Student: The target is ribosome maturation factor RimM from Bacillota.

Target sequence: MTEKLISIGKITAPHGVRGEVRVIPDTDFPERFEQMKTIRLDDGSVWPVLGVKYHKHFVLLTLKGIDSKNAAEPLRNKVIQVRPDELVPLPTGHYYHFQIIGLEVFTEDGEFLGQVKDIITTGSNDVYVVEQEGQRPVLVPALKRVVLDIDLPGGKMKVKLQEWDAEA

Starting binder: QRRRRIVVDIRYNRRTNRVRVRAEDDDGRRLRARVQKTDDIVLVLVPVPVRGRQREVTVVADFDDPRARRDRDDDERRQRRTVEVPR

Here is the predicted structure of the unmutated complex.
């Protein structure tokens, strides 16, 4: 059975002579690495996790069977993946990006704006890029006053977008 | 040609949404930008080439706020945001 897998980080380099691997997290919850007994890589390999250390910009993993720099080198650039059911549960009203990509977006009046094609993080909040063929993208800031409802089973998002004066 | 999208959000005091926006790279060259004004936010989307040389994008927004004309220094009417282009 093949499941869609979700990236949570990328191995960028061996670290030190004892074979720790450096991981740049690609997840909202990098602390999750402490709870992982194994990691799965995009090449299909699975490695038991023996230790986790956190730094400001990356995570160091100690993997069973990887005890030297030479043993760690082949893992460079591999992507760490999880199944959807392995994700950290989120509080009500919070969503992972993969849950948002592909949702059909409607205004509260029922106007179709397109589908979420991309999510861009600003310094303040995420912005959903909503696209439909032949139309300019619509940007939706991920704020509670803007994103009124997310219906995951229905594949829909309802938004309230109020434009300023159109004299721009 | 693959492009990534840089988005910048700019807020102003909500007295006006008349705004002129420009985007520039780190050499001061103009970049194409899409501007969307929603609620109290000006969103500026700047597509940049994935393999381009741009390291930073600067967005400048000049708000036309007649009520601010009483200030000696109207720097609040010009907002500047610089963001790094991700690798």
């Amino acid at each position: 059975m093949t499941e869609k897998l979700i990236s949570i980080g990328k191995i960028t380099a061996p670290h030190g002579v004892r074979g720790e691997v450096r991981v740049i997290p690609d997840t909202d919850f990098p602390e999750r690495f402490e709870q992982m007994k194994t990691i799965r890589l995009d090449d299909g390999s699975v490695w038991p996790v023996l230790g986790v250390k956190y730094h400001k910009h990356f995570v160091l993993l100690t993997l069973k069977g990887i005890d030297s720099k030479n043993a760690a080198e082949p893992l460079r650039n591999k992507v760490i993946q999880v199944r959807p059911d392995e994700l950290v549960p989120l509080p009500t009203g919070h969503y992972y990006h993969f849950q948002i990509i592909g949702l059909e977006v409607f205004t509260e009046d029922g106007e179709f704006l397109g589908q979420v094609k991309d999510i861009i993080t600003t310094g303040s909040n995420d912005v959903y890029v909503v696209e439909q063929e032949g139309q300019r993208p619509v940007l939706v800031p991920a704020l509670k006053r803007v994103v009124l409802d997310i219906d995951l089973p229905g594949g829909k998002m309802k938004v309230k977008l109020q434009e300023w004066d159109a004299e721009a | 040609q693959r492009r990534r999208r840089i988005v910048v959000d700019i807020r102003y005091n909500r007295r006006t949404n008349r705004v002129r926006v420009r985007a520039e790279d780190d050499d001061g060259r103009r970049l194409r930008a899409r501007v969307q004004k929603t609620d109290d936010i000006v969103l500026v989307l700047v597509p940049v080439p994935v393999r381009g040389r741009q390291r930073e994008v600067t967005v400048v927004a000049d708000f036309d706020d007649p009520r601010a004309r009483r200030d000696r220094d109207d720097d609040e009417r010009r907002q500047r945001r610089t963001v790094e282009v991700p690798r």

All structures and outcomes here are computed, not measured.

In the first round, is the Lys37Glu/Leu43Phe binder predicted to bind worse?

Tutor: Yes, far worse, so the starting design remains the current lead. Binder position 37 still touches target Trp164. Phe43 keeps leucine's contact with target Pro141 but trades Leu139 for Asn125 and Val127, and the binder shifts. The ring may be too bulky, though the charge reversal could also contribute.

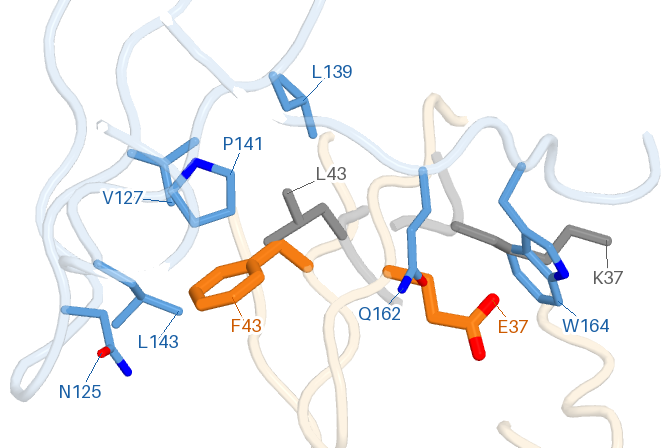
Lys37Glu/Leu43Phe near target Leu139, Pro141 and Trp164, with old side chains gray, new ones orange and target residues blue. In every panel, a dashed line is a polar contact in that particular model; the text follows the consensus of the predictions, so the two can differ.

Student: True or false: Arg34Gln would boost predicted affinity.

Tutor: True, it goes up, and this becomes the current lead. Arg34, on the binder's third strand, sits close to target Arg136, another positive charge. Glutamine still rests against Arg136 and hydrogen-bonds to the backbone of target Pro137, so the gain probably comes from removing repulsion.

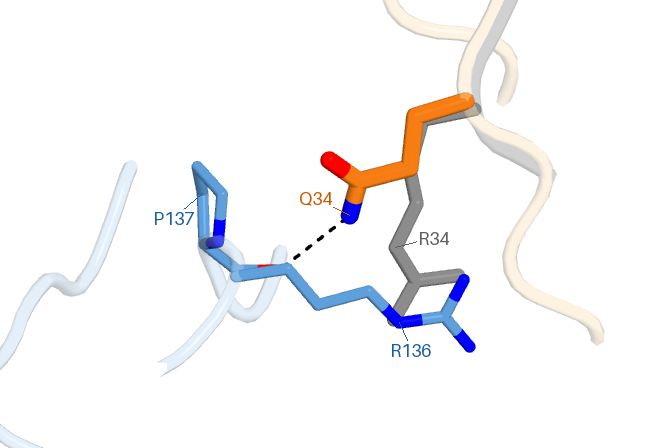
Arg34Gln beside target Arg136 and Pro137.

Student: Tell me whether Arg3Phe/Lys37His improves modelled affinity.

Tutor: No, it holds about steady, and neither edit is kept. Binder position 3 makes no lasting target contact with either side chain. His37 lies against target Trp164 as lysine does and adds a backbone hydrogen bond to it, without evident benefit.

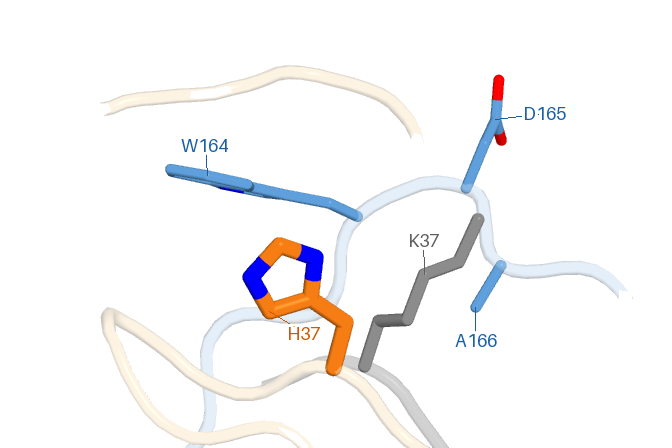
Lys37His near target Trp164, Asp165 and Ala166.

Student: Is Arg5Glu/Val42Glu expected to bind worse?

Tutor: Yes, far worse, and the binder has no reliable predicted placement. In the current lead, Arg5 forms a salt bridge with target Glu131, and Val42 touches target Trp164. Glutamate would plausibly repel the first and suit the second's aromatic ring poorly, but the effects cannot be separated.

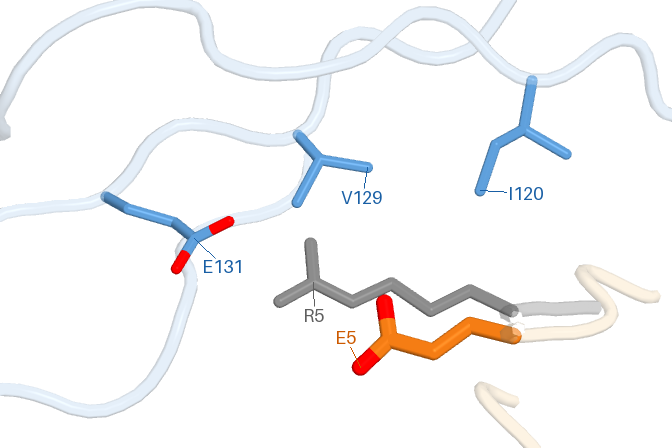
Arg5Glu, overlaid on the earlier design's pose, near target Ile120, Val129 and Glu131.

Student: True or false: Arg3Phe/Asp9Glu would raise computed affinity.

Tutor: True, it rises, and both edits join Arg34Gln in the current lead. On the binder's first strand, Asp9 hydrogen-bonds to target Thr122 and Ser124. The longer glutamate still leans on Thr122 but bonds to target Asn125 instead, while binder Leu45 moves from target Leu139 to Pro137. Phe3 remains without steady contact, so Glu9 is the likelier cause, though it is not tested alone.

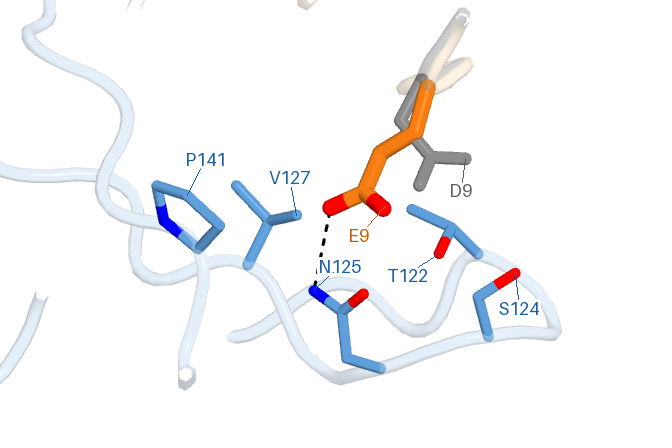
Asp9Glu beside target Thr122, Ser124 and Asn125.

Student: Does Arg11Lys/Leu43Phe improve predicted affinity?

Tutor: No, it drops sharply, and the current lead stands. Binder Arg11 sits near the like charge of target Arg145, whereas lysine only grazes target Ser124. Phe43 again swaps target Leu139 for Val127, which binder Val7 no longer touches. Both pairs containing Phe43 fare badly, suggesting that its ring crowds this hydrophobic patch.

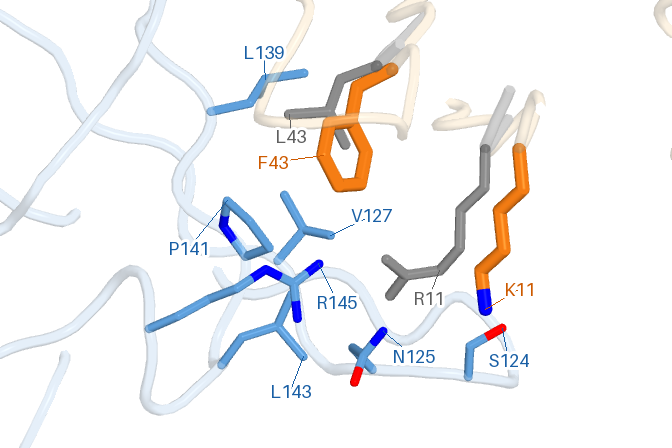
Arg11Lys/Leu43Phe near target Ser124, Val127, Leu139, Pro141 and Arg145.

Student: Will Val7Ala/Leu45Ala bind worse in the model?

Tutor: Yes, much worse. Binder Val7 covers target Ile120, Thr122 and Val127, and alanine loses Val127. Ala45 touches target Leu139 instead of Pro137. The binder shifts, and its Glu9 and Gln34 lose their hydrogen bonds. The smaller side chains probably leave too little hydrophobic surface to hold it in position.

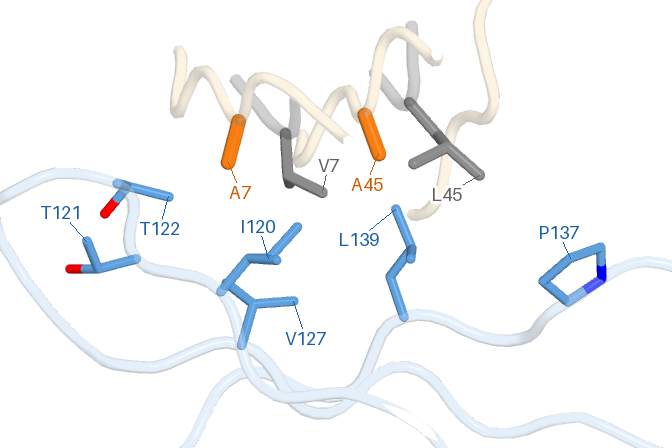
Val7Ala/Leu45Ala near target Ile120, Thr122, Val127, Pro137 and Leu139.

Student: True or false: Tyr12Leu/Leu45Val would boost expected affinity.

Tutor: False; it falls steeply. Tyr12, in a binder loop, rests against target Trp164, but leucine finds no stable partner. Val45 exchanges target Pro137 for Leu139, and binder Gln34 loses its bond to the Pro137 backbone. Either the lost aromatic contact or the shorter reach at 45 could be responsible.

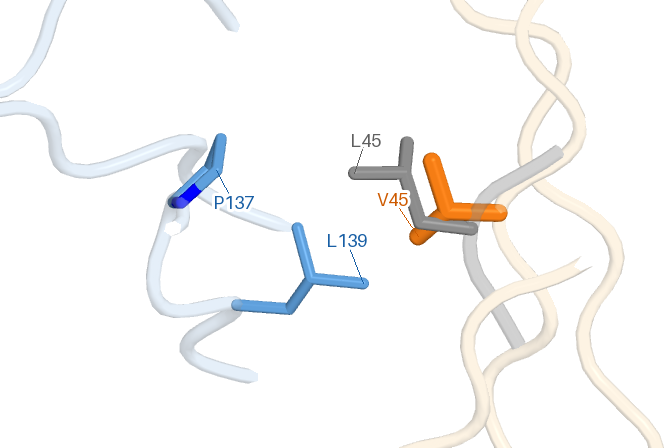
Leu45Val beside target Pro137 and Leu139.

Student: Tell me whether Asp39Lys/Ile41Tyr improves computed affinity.

Tutor: No, it drops a long way. Binder loop residue Asp39 forms a salt bridge with target Arg145. Lysine gives that up and brings a like charge, though the backbone bond to target Gln162 survives. Binder Ile41 only brushes target Pro141, Leu143 and Arg145, while tyrosine hydrogen-bonds to target Asn125, perhaps displacing binder Glu9, which switches to target Ser124.

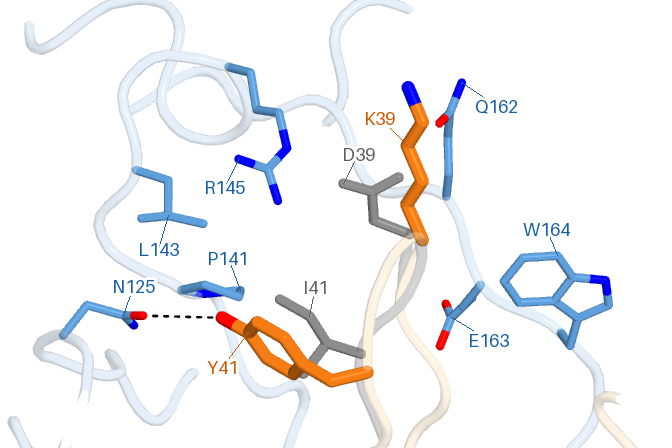
Asp39Lys/Ile41Tyr near target Asn125, Pro141, Arg145 and Gln162.

Student: Is Tyr12Phe/Gln36Ala predicted to bind worse?

Tutor: Yes, far worse. Phe12 loses tyrosine's contact with target Trp164 despite keeping a ring. Binder Gln36 hydrogen-bonds to the backbone of target Leu139. Alanine touches Leu139 and Trp164 but has no side-chain group for that bond, and the binder moves. Either lost contact may help set its position.

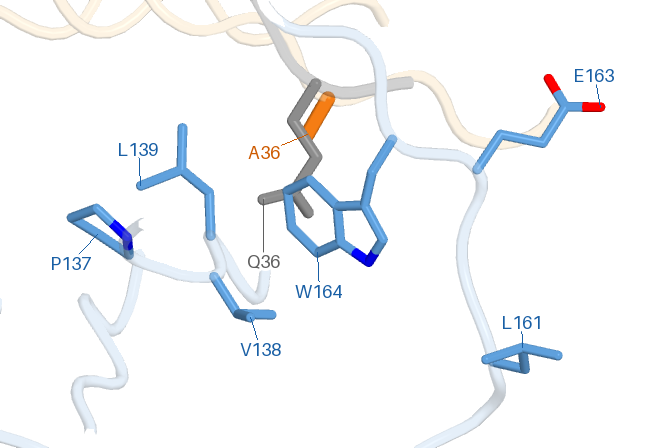
Gln36Ala near target Leu139 and Trp164.

Student: True or false: Asp39Asn/Leu45Phe would boost modelled affinity.

Tutor: False; it stays about level, so the current lead is unchanged. Binder positions 39 and 40 lose their salt bridges to target Arg145, but Asn39 hydrogen-bonds with target Arg145 and Gln162 and touches Val146. Phe45 keeps target Pro137 and adds Leu139. These gains may offset the losses, so the salt bridges appear replaceable.

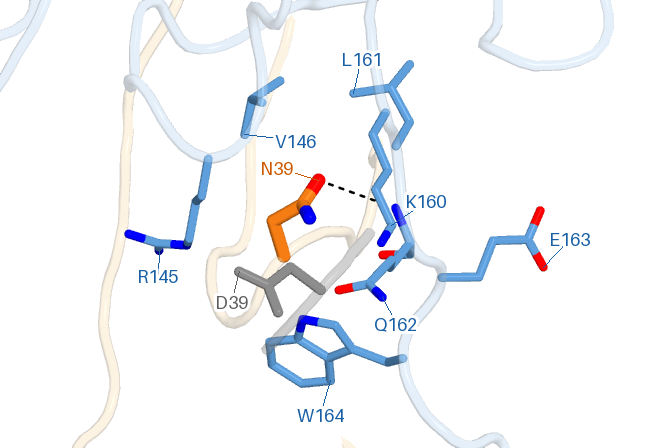
Asp39Asn near target Arg145, Val146 and Gln162.

Student: Does Glu9Lys improve predicted affinity?

Tutor: No, it falls heavily. Binder Lys9 hydrogen-bonds to target Ser124 and Asn125 but loses glutamate's contact with Thr122. Hydrogen bonding alone is evidently not enough. Another positive charge may be unwelcome on this arginine-rich binder, whose nearby Arg11 already approaches target Arg145.

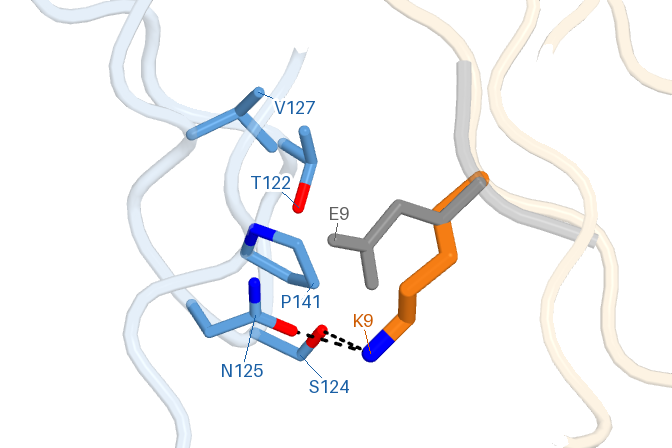
Glu9Lys beside target Thr122, Ser124 and Asn125.

Student: Is Glu9Arg/Asp40Arg expected to bind worse?

Tutor: Yes, far worse, and the binder shifts. Like lysine, Arg9 bonds to target Ser124 and Asn125 and leaves Thr122. Binder Arg40 gives up aspartate's salt bridge to target Arg145 and just skims Trp164. This fits a penalty for added positive charge, although the share of each edit is unknown.

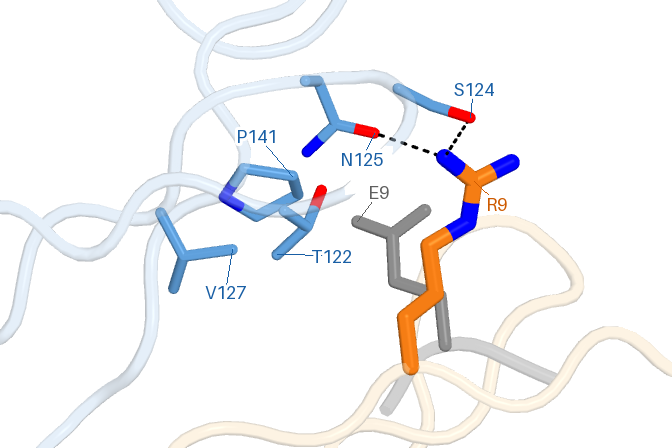
Glu9Arg near target Thr122, Ser124 and Asn125.

Student: True or false: Arg5Lys would raise computed affinity.

Tutor: False; it goes down, though less severely. Binder Lys5 keeps the salt bridge to target Glu131 and adds contact with Val129, so the contacts do not explain the decline. Arginine's broader charged group may simply fit the glutamate better.

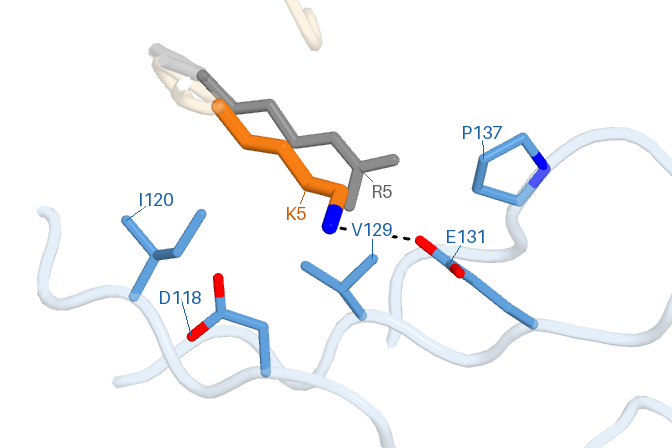
Arg5Lys beside target Val129 and Glu131.

Student: Tell me whether Thr16Met/Ile41Asp improves modelled affinity.

Tutor: No, it drops. Binder loop residue Thr16 lightly touches target Trp164 and Ala166, and methionine makes no steady contact. Asp41 only grazes target Arg145, without forming a salt bridge, while binder Asp39 loses its own. An extra acid may disturb that pairing.

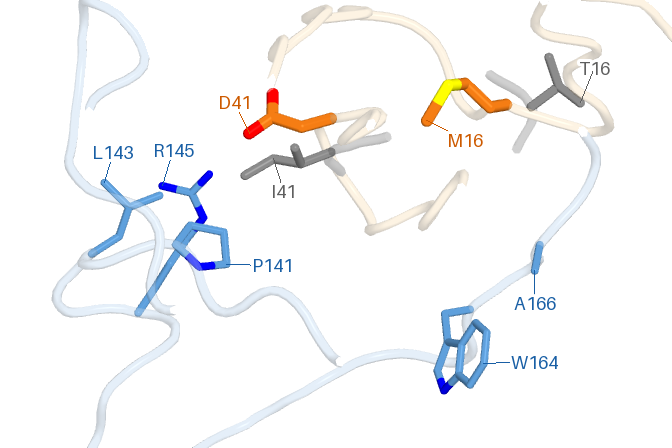
Thr16Met/Ile41Asp near target Pro141, Arg145, Trp164 and Ala166.

Student: Is Thr16Trp/Gln34Trp predicted to bind worse?

Tutor: Yes, far worse. Binder Trp16 finds no lasting target contact. Trp34 lies against target Arg136 and Pro137 but lacks the backbone hydrogen bond that both glutamine and arginine make. The binder shifts, and its Val7 leaves target Thr122. Bulk at 34 may be the trouble, though Trp16 cannot be excluded.

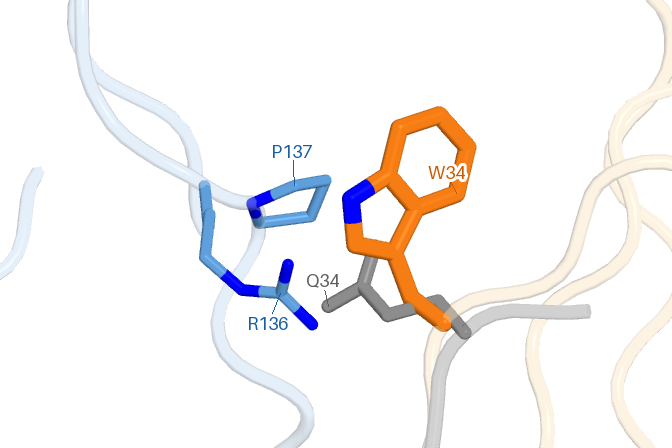
Gln34Trp beside target Arg136 and Pro137.

Student: Which design is best overall?

Tutor: The one carrying Arg3Phe/Asp9Glu/Arg34Gln. It is predicted to bind far better than the start, with a confidently modelled interface.

Final binder: QRFRRIVVEIRYNRRTNRVRVRAEDDDGRRLRAQVQKTDDIVLVLVPVPVRGRQREVTVVADFDDPRARRDRDDDERRQRRTVEVPR

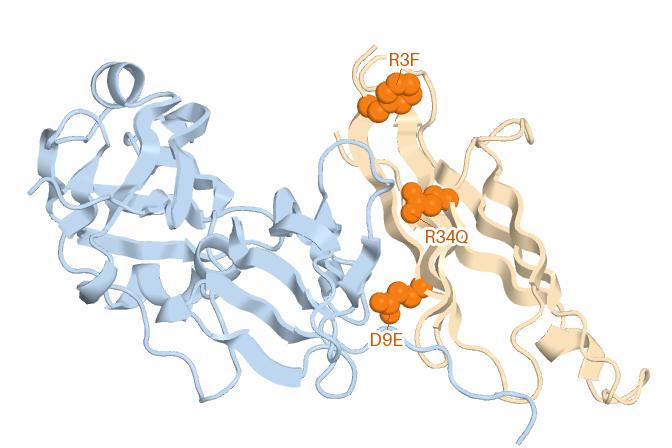
The whole final complex, with the target pale blue, the binder pale orange and side chains that differ from the start as orange spheres.

Student: What does this target want from a binder?

Tutor: The predictions favor hydrophobic side chains at binder positions 7, 43 and 45, covering target Ile120, Thr122, Val127, Pro137, Leu139 and Pro141. Valine suits 7 and leucine suits 43 and 45, with phenylalanine apparently tolerated at 45.

Around that patch, they favor binder Arg5 against target Glu131, Glu9 reaching target Asn125, and glutamines at 34 and 36 bonding to the target backbone. Binder Tyr12 rests on target Trp164, and Asp39 and Asp40 pair with target Arg145, although Asn39 can apparently serve.

The clearest things to avoid, from single edits, are arginine at binder position 34 and lysine at 9 or 5. Paired edits argue less firmly against large rings at 34 or 43, smaller side chains at 7, 36 or 45, replacing Tyr12, acids at 5, 41 or 42, and positive charges at 39 or 40.